Designing a minibinder against a MAG6450 family protein from Lactobacillaceae

A helix arginine with acidic binder residues on two sides is the landmark of this site on the MAG6450 family protein. The target chain, possibly one domain of the full protein, and the 64-residue starting minibinder are:

Target: MSHKSLKKLTDKDQAPTTGIVSKLTDKDHSSVKFKLSIEGTLDSSYGFKNLRTTDAKAFSQFLIKTVGRELTITQAEDLFLRTDGPHGPKNEEEFYGETRKMMHFDNGSRDFRIHGYYNDDSYFVICRIDPHHKFKY

Starting design: MDKEKVVEEILKVLDDDDYDKDKVKDAGRKVFLKNYGIDDFDEEFIDVMLLLAKYFKENGIKLR

Predicted complex (target, then binder):
């Protein structure tokens, strides 16, 4: 209920969660197409200006295999999301003013990585292009 | 191509229950190279790998 002060103080001791996050997971991602967004300057040393011709082709292959195939988010993750064994990388980093849950994708090759997070519209926001797997997390 | 049959061949290459994404992709490449001379992520390969991912989910198999 929405009484501001007294009910809030009482409920604070017990009430941690909303169910919204748990209900939005795989179902929404299985029906939403994988799309990219650029919302700021990419991490230094991992931006577009640092790509050689072969690196740009590897990025293009990532786009062809995901966006170009109209994959859903779930399908793109099934094929290209790096989990690095049983623990999977759940990395949190500061990007664009907030702490972001960072995810790493490959393009089918062993070395290419692209790093980012999903924004509120479920676009994958690009933060790094790491064609040679040199980033250490 | 019969994509379900290709999935079965990939599963035979994998042999048992220790799967990770790199092993699965390598098995897929091996089967495609052997049978079709293809070792790249083309449209047919992606379709087969999506079917394989669906098989793992339907059977409760988690990749490492």

That arginine is Arg69 of the target. In the starting design it meets the backbone of binder Glu43 and a salt bridge from binder Asp47. Around it the target offers Lys65, greasy Leu79 and Phe80, acidic Asp78 and Asp106, and two more arginines, Arg82 and Arg110. The binder covers this surface with helix 2, helix 3 and the loop between them. Nothing here has been tested at the bench: structures and effects alike are computed. Each variant is built on the template, the best design so far, and replaces it only if predicted to bind better.

Variant 1. The mutations are Glu43 to Gln and Leu50 to His, both in helix 3. Glu43 hydrogen-bonds to Arg69 through its backbone, while Leu50 packs against the target's Gln75 and Leu79. Together they yield a binder predicted to grip the target far less firmly than the template, which stays. The model gives no reliable placement for either new residue. Polar His is probably a poor partner for Leu79, but the pair cannot be separated here.

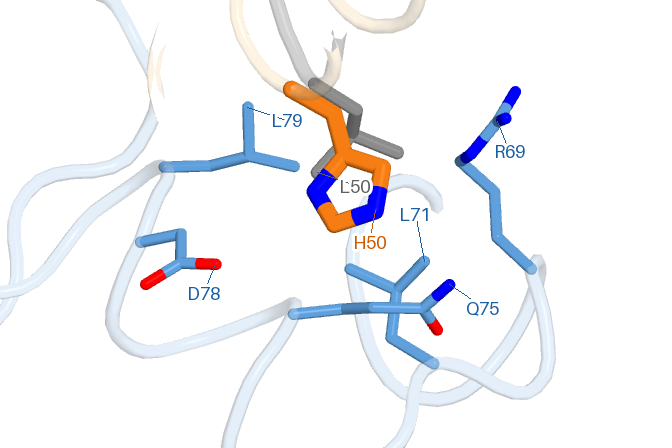
Close-up of Leu50 to His, with the old side chain gray, the new one orange and target residues Arg69, Leu71, Gln75, Asp78 and Leu79 blue. Throughout, dashed lines are the polar contacts of just the one model drawn; the text follows the consensus of the predictions, so the two can differ.

Variant 2. The mutations are Glu43 to Asp, in helix 3, and Arg64 to Lys, at the C-terminal end. Both old residues use their backbones, Glu43 to reach Arg69 and Arg64 to reach the target's Thr83. If both are made, binding is likely to be much poorer, so the template is unchanged. No trustworthy new contacts can be read. Both swaps keep the charge, so charge alone does not explain the predicted drop.

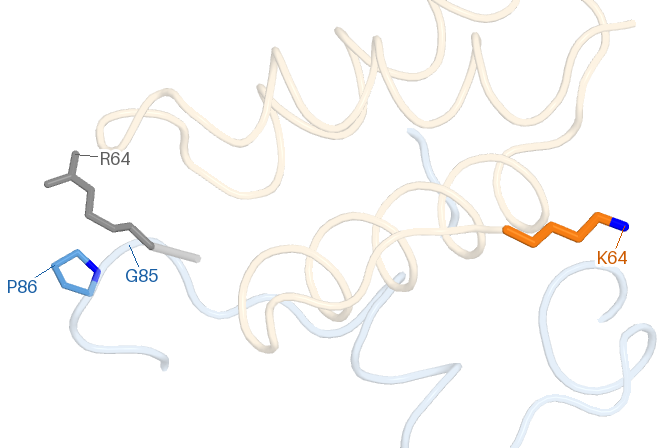
Close-up of Arg64 to Lys, laid onto the earlier design's pose, with target residues Gly85 and Pro86.

Variant 3. The mutations are Asp26 to His in helix 2 and Ala53 to Pro in helix 3. Asp26 forms a salt bridge with the target's Arg110, and Ala53 packs on Asp78. Incorporating both is predicted to reduce affinity, and the template stays. The binder shifts, and neither new residue holds a steady contact. Binder Lys21 swaps its hydrogen bonds to the backbone of Glu77, Asp78 and Leu81 for a salt bridge with Asp78. Proline fits badly inside a helix, which may contribute.

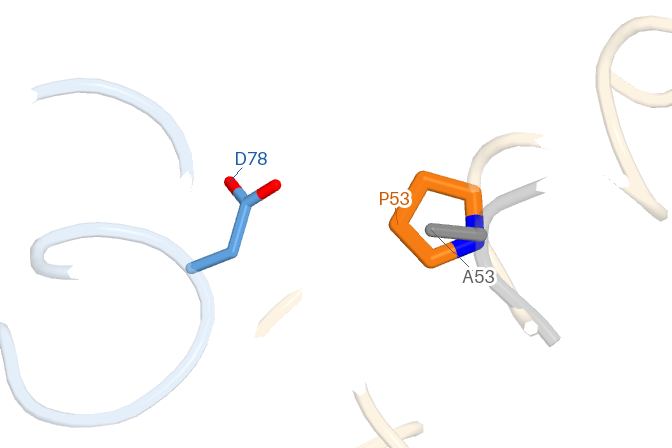
Close-up of Ala53 to Pro, with the old binder laid onto the new pose, and target residue Asp78.

Variant 4. The mutation is Asp22 to Met in helix 2. Asp22 forms a salt bridge with the target's Arg82. The variant is predicted to grip the target less firmly than the template, which is kept. Its pose is too uncertain to show what Met22 touches. The likely reason is charge: methionine has none to offer Arg82.

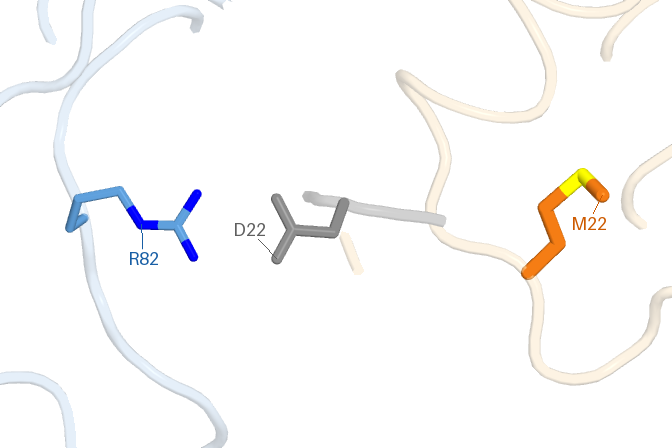
Close-up of Asp22 to Met, laid onto the earlier design's pose, with target residue Arg82.

Variant 5. The mutations are Lys21 to Arg and Arg29 to Met, both in helix 2. The side chain of Lys21 hydrogen-bonds to the backbone of the target's Glu77, Asp78 and Leu81; that of Arg29 does the same at Gly108. If both are made, binding is likely to be much poorer, and the template stands. The new contacts cannot be resolved. Met29 cannot replace the hydrogen bond to Gly108, a plausible part of the loss, though Arg21 may share in it.

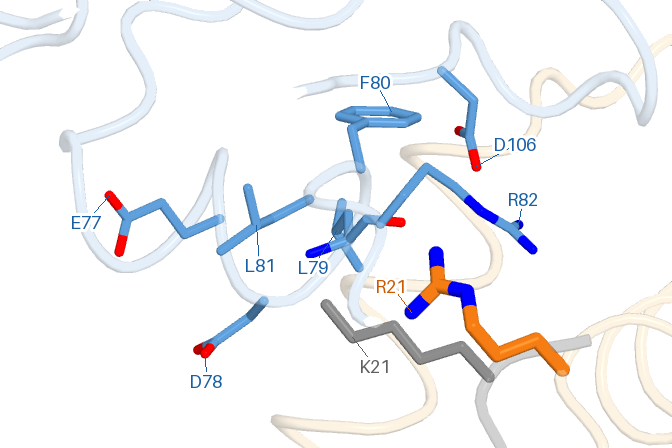
Close-up of Lys21 to Arg, laid onto the earlier design's pose, with target residues Glu77, Asp78, Leu79, Phe80, Leu81, Arg82 and Asp106.

Variant 6. The mutation is Glu43 to Lys in helix 3, again at the residue whose backbone hydrogen-bonds to Arg69. Incorporating it is predicted to boost affinity, and this variant becomes the template. Lys43 now packs on Arg69. Elsewhere, binder Lys25 gains packing on Gly108, and Phe41 moves from Phe80 and Gly108 towards Ile64. Because Lys43 and Arg69 are both positive, charge attraction does not explain the gain, and the contacts leave the cause open.

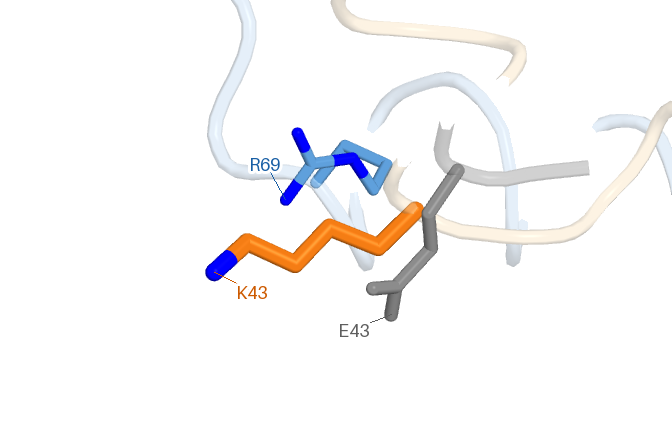
Close-up of Glu43 to Lys, with target residue Arg69.

Variant 7. The mutations are Arg29 to Gln in helix 2 and Asp47 to Glu in helix 3. Arg29 holds the backbone of Gly108 with its side chain; Asp47 has no steady target contact in the current template. The double variant is predicted to grip the target far less firmly, so the template remains. The model is unsure of the new pose. Glutamine is shorter than arginine and uncharged, so it may fail to hold Gly108, but the effect of Glu47 is not isolated.

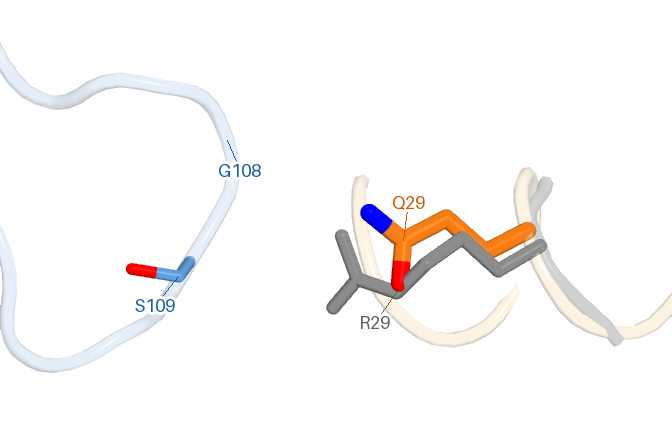
Close-up of Arg29 to Gln, laid onto the earlier design's pose, with target residues Gly108 and Ser109.

Variant 8. The mutation is Lys43 to Phe in helix 3, where the lysine packs on Arg69. If it is made, binding is likely to be poorer, and the template is retained. Phe43 still packs on Arg69 and adds a backbone hydrogen bond to it, yet the binder shifts and Phe41 loses its packing on Ile64. That loss elsewhere may outweigh the local gain.

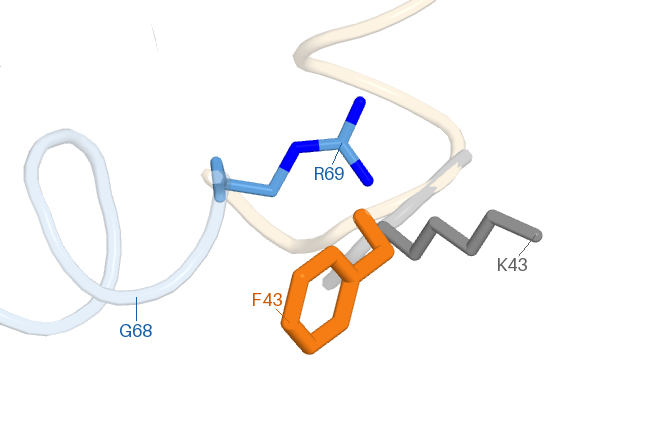
Close-up of Lys43 to Phe, with target residues Gly68 and Arg69.

Variant 9. The mutation is Leu50 to Ser in helix 3, alone this time. Leu50 packs on the target's Gln75 and Leu79. Incorporating it is predicted to reduce affinity sharply, leaving the template in place. No dependable pose emerges. Serine is small and polar, so it probably cannot replace the greasy contact with Leu79.

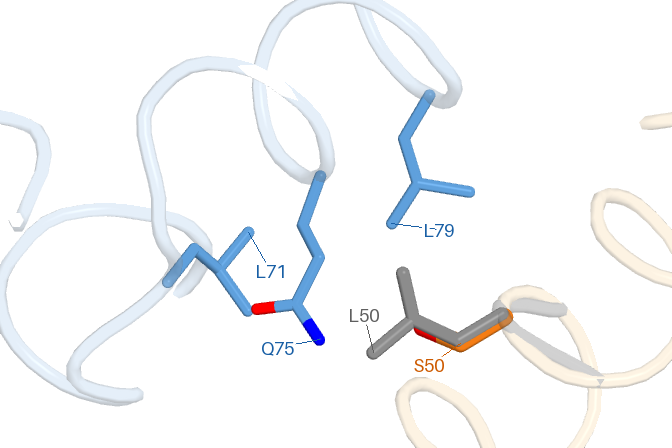
Close-up of Leu50 to Ser, laid onto the earlier design's pose, with target residues Leu71, Gln75 and Leu79.

Variant 10. The mutation is Lys43 to Arg in helix 3, which keeps the positive charge beside Arg69. The variant is predicted to grip the target less firmly than the template, which carries on. Arg43 packs on Arg69 and gains a backbone hydrogen bond to it, but Phe41 again leaves Ile64, and binder Asp20 comes near the target's Asp84. The two acids should repel, a possible cost.

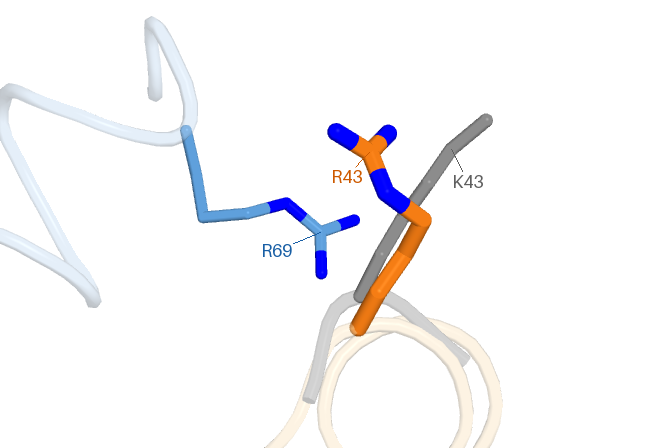
Close-up of Lys43 to Arg, with target residue Arg69.

Variant 11. The mutations are Phe41 to Leu in the loop and Ala53 to Val in helix 3. Phe41 packs on Ile64 and Lys65, while Ala53 makes only marginal contact with Asp78. If both are made, binding is likely to be better, and this variant becomes the template. Leu41 packs on Gln61 and Lys65 and hydrogen-bonds to Arg69 through its backbone; Val53 packs on Asp78. Valine's extra bulk may help there, but the gain belongs to the pair.

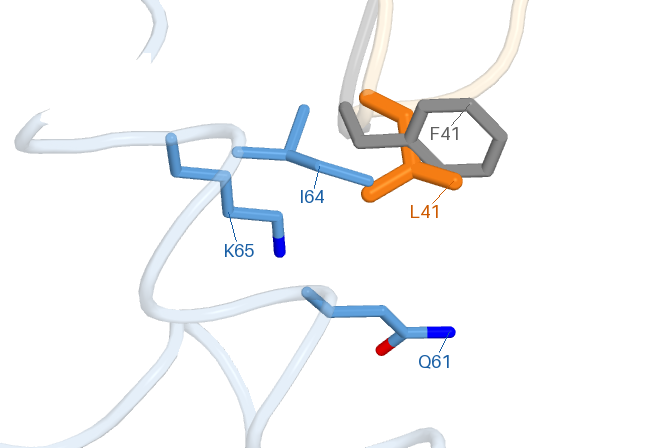
Close-up of Phe41 to Leu, with target residues Gln61, Ile64 and Lys65.

Variant 12. The mutations are Asp22 to Gly in helix 2 and Leu41 to Lys in the loop. Asp22 now forms salt bridges with both Arg82 and Arg110, and Leu41 packs on Gln61 and Lys65. Incorporating both is predicted to reduce affinity, so the template holds. Gly22 has only a faint contact with Arg82, while Lys41 packs on Gln61 and Ile64. Losing the acid that pairs with two arginines is a likely factor, though not a proven one.

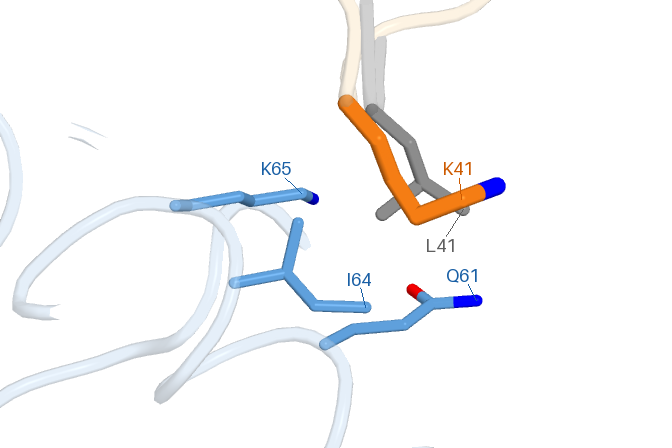
Close-up of Leu41 to Lys, with target residues Gln61, Ile64 and Lys65.

Variant 13. The mutation is Lys57 to Tyr in helix 3. Lys57 forms a salt bridge with the target's Asp78. The variant is predicted to grip the target less firmly, and the template is kept. Tyr57 finds no steady contact, although Lys21 gains hydrogen bonds to the backbone of Glu77 and Asp78. Tyrosine has no positive charge for Asp78, which probably matters.

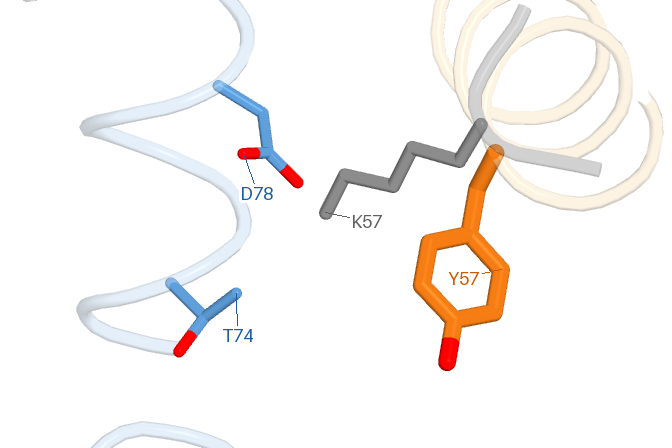
Close-up of Lys57 to Tyr, with target residues Thr74 and Asp78.

Variant 14. The mutations are Lys25 to Asn in helix 2 and Lys57 to Asp in helix 3. Lys25 pairs with Asp106, hydrogen-bonds to the backbone of Leu79 and packs on Gly108, but also sits near positively charged Arg82. Lys57 pairs with Asp78. If both are made, binding is likely to be much poorer, and the template does not change. The new arrangement is unclear. Asp57 would probably repel Asp78, but the share due to Asn25 is unknown.

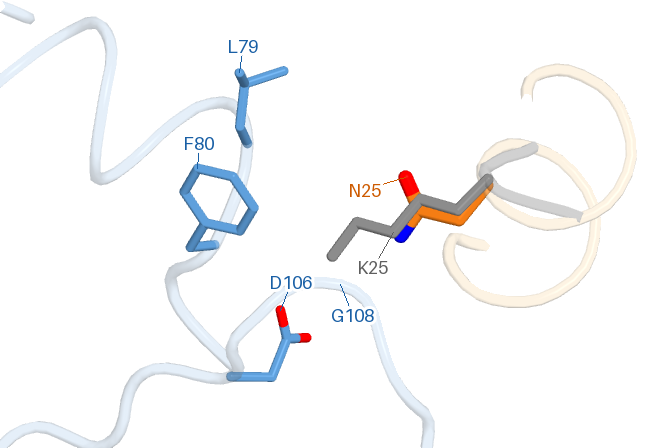
Close-up of Lys25 to Asn, laid onto the earlier design's pose, with target residues Leu79, Phe80, Asp106 and Gly108.

Variant 15. The mutation is Lys25 to Met in helix 2, at the same position with the same contacts. Incorporating it is predicted to boost affinity, and this variant becomes the template. Met25 packs on Leu79 and Gly108, giving up the salt bridge with Asp106. Its greasy side chain probably suits Leu79, without lysine's like charge near Arg82.

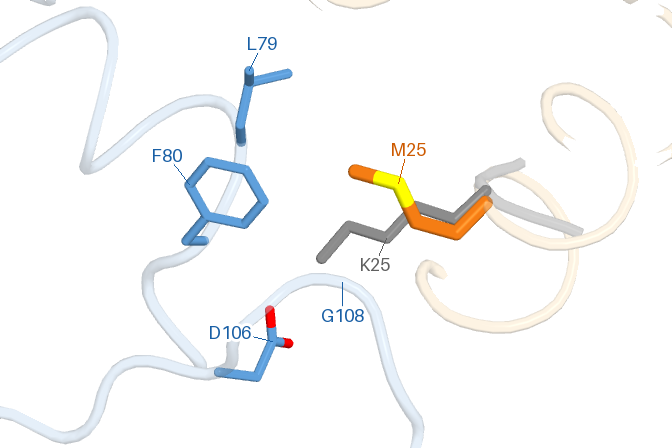
Close-up of Lys25 to Met, with target residues Leu79, Phe80, Asp106 and Gly108.

Variant 16. The mutations are Asp22 to Met and Phe32 to Leu, both in helix 2. Asp22 pairs with Arg82 and Arg110; Phe32 has no steady target contact. The variant is predicted to grip the target about as firmly as the template, which stays. Met22 packs on Gly108, Ser109 and Arg110, while Met25 loses Leu79 and Ile46 loses Lys65. New packing may roughly offset the lost charge pairs.

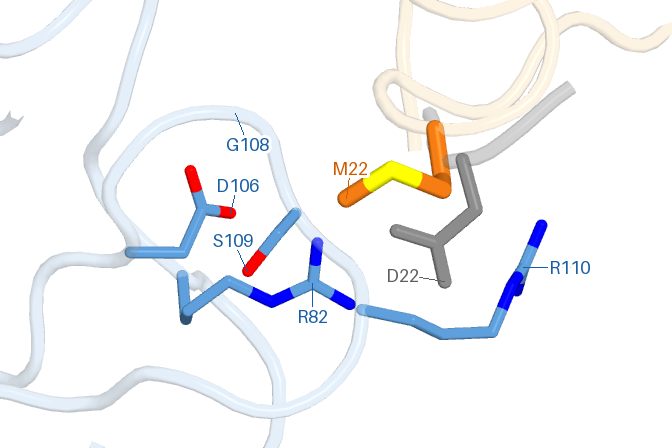
Close-up of Asp22 to Met, with target residues Arg82, Asp106, Gly108, Ser109 and Arg110.

Variant 17. The mutations are Lys21 to Gln in helix 2 and Ile46 to Arg in helix 3. Lys21 pairs with Asp106 and packs on Phe80 and Arg82; Ile46 packs on Lys65, Arg69 and Leu79. If both are made, binding is likely to be much poorer, so the template stands. The binder shifts: Gln21 keeps Arg82 but not Asp106, Arg46 lies on Arg69 and Leu71, and Met25 loses Leu79. Arg46 adds positive charge to an already basic patch, a probable cost.

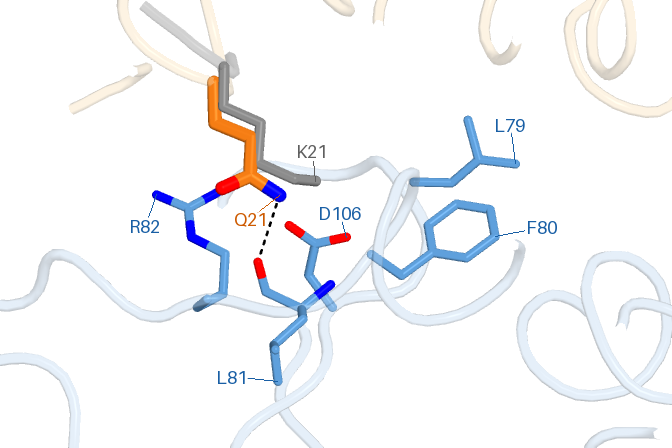
Close-up of Lys21 to Gln, with target residues Leu79, Phe80, Leu81, Arg82 and Asp106.

The best design overall is Variant 15, which carries Lys25 to Met, Phe41 to Leu, Glu43 to Lys and Ala53 to Val. It is predicted to bind far better than the starting design.

Final design: MDKEKVVEEILKVLDDDDYDKDKVMDAGRKVFLKNYGIDDLDKEFIDVMLLLVKYFKENGIKLR

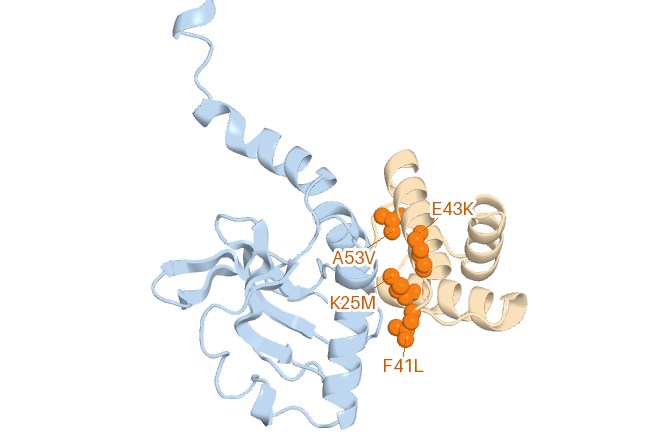
The whole final complex, with the target pale blue, the binder pale orange and the side chains that differ from the start shown as orange spheres.

What this target wants from a binder

The predictions favor a greasy core edged with matched charges. Position 50 needs a leucine against Leu79 and Gln75; serine alone costs a great deal. Position 25, facing Leu79 and Gly108, does better with methionine than with lysine. Position 57 should stay positive for Asp78. An acid at position 22 suits Arg82 and Arg110, though methionine there came out level once Met25 was present and Phe32 had also changed. At position 43, lysine is favored over glutamate, phenylalanine and arginine, for reasons the contacts do not settle.

Other lessons rest on paired mutations and are less certain. Leucine at 41 and valine at 53 work as a pair. Keeping Lys21, Asp26, Arg29 and Ile46 looks prudent, since every variant that changed one of them was predicted to be worse. The things to avoid are small or polar residues at position 50, loss of the positive charge facing Asp78 and, more tentatively, proline in helix 3 or extra positive charge at position 46 beside Arg69.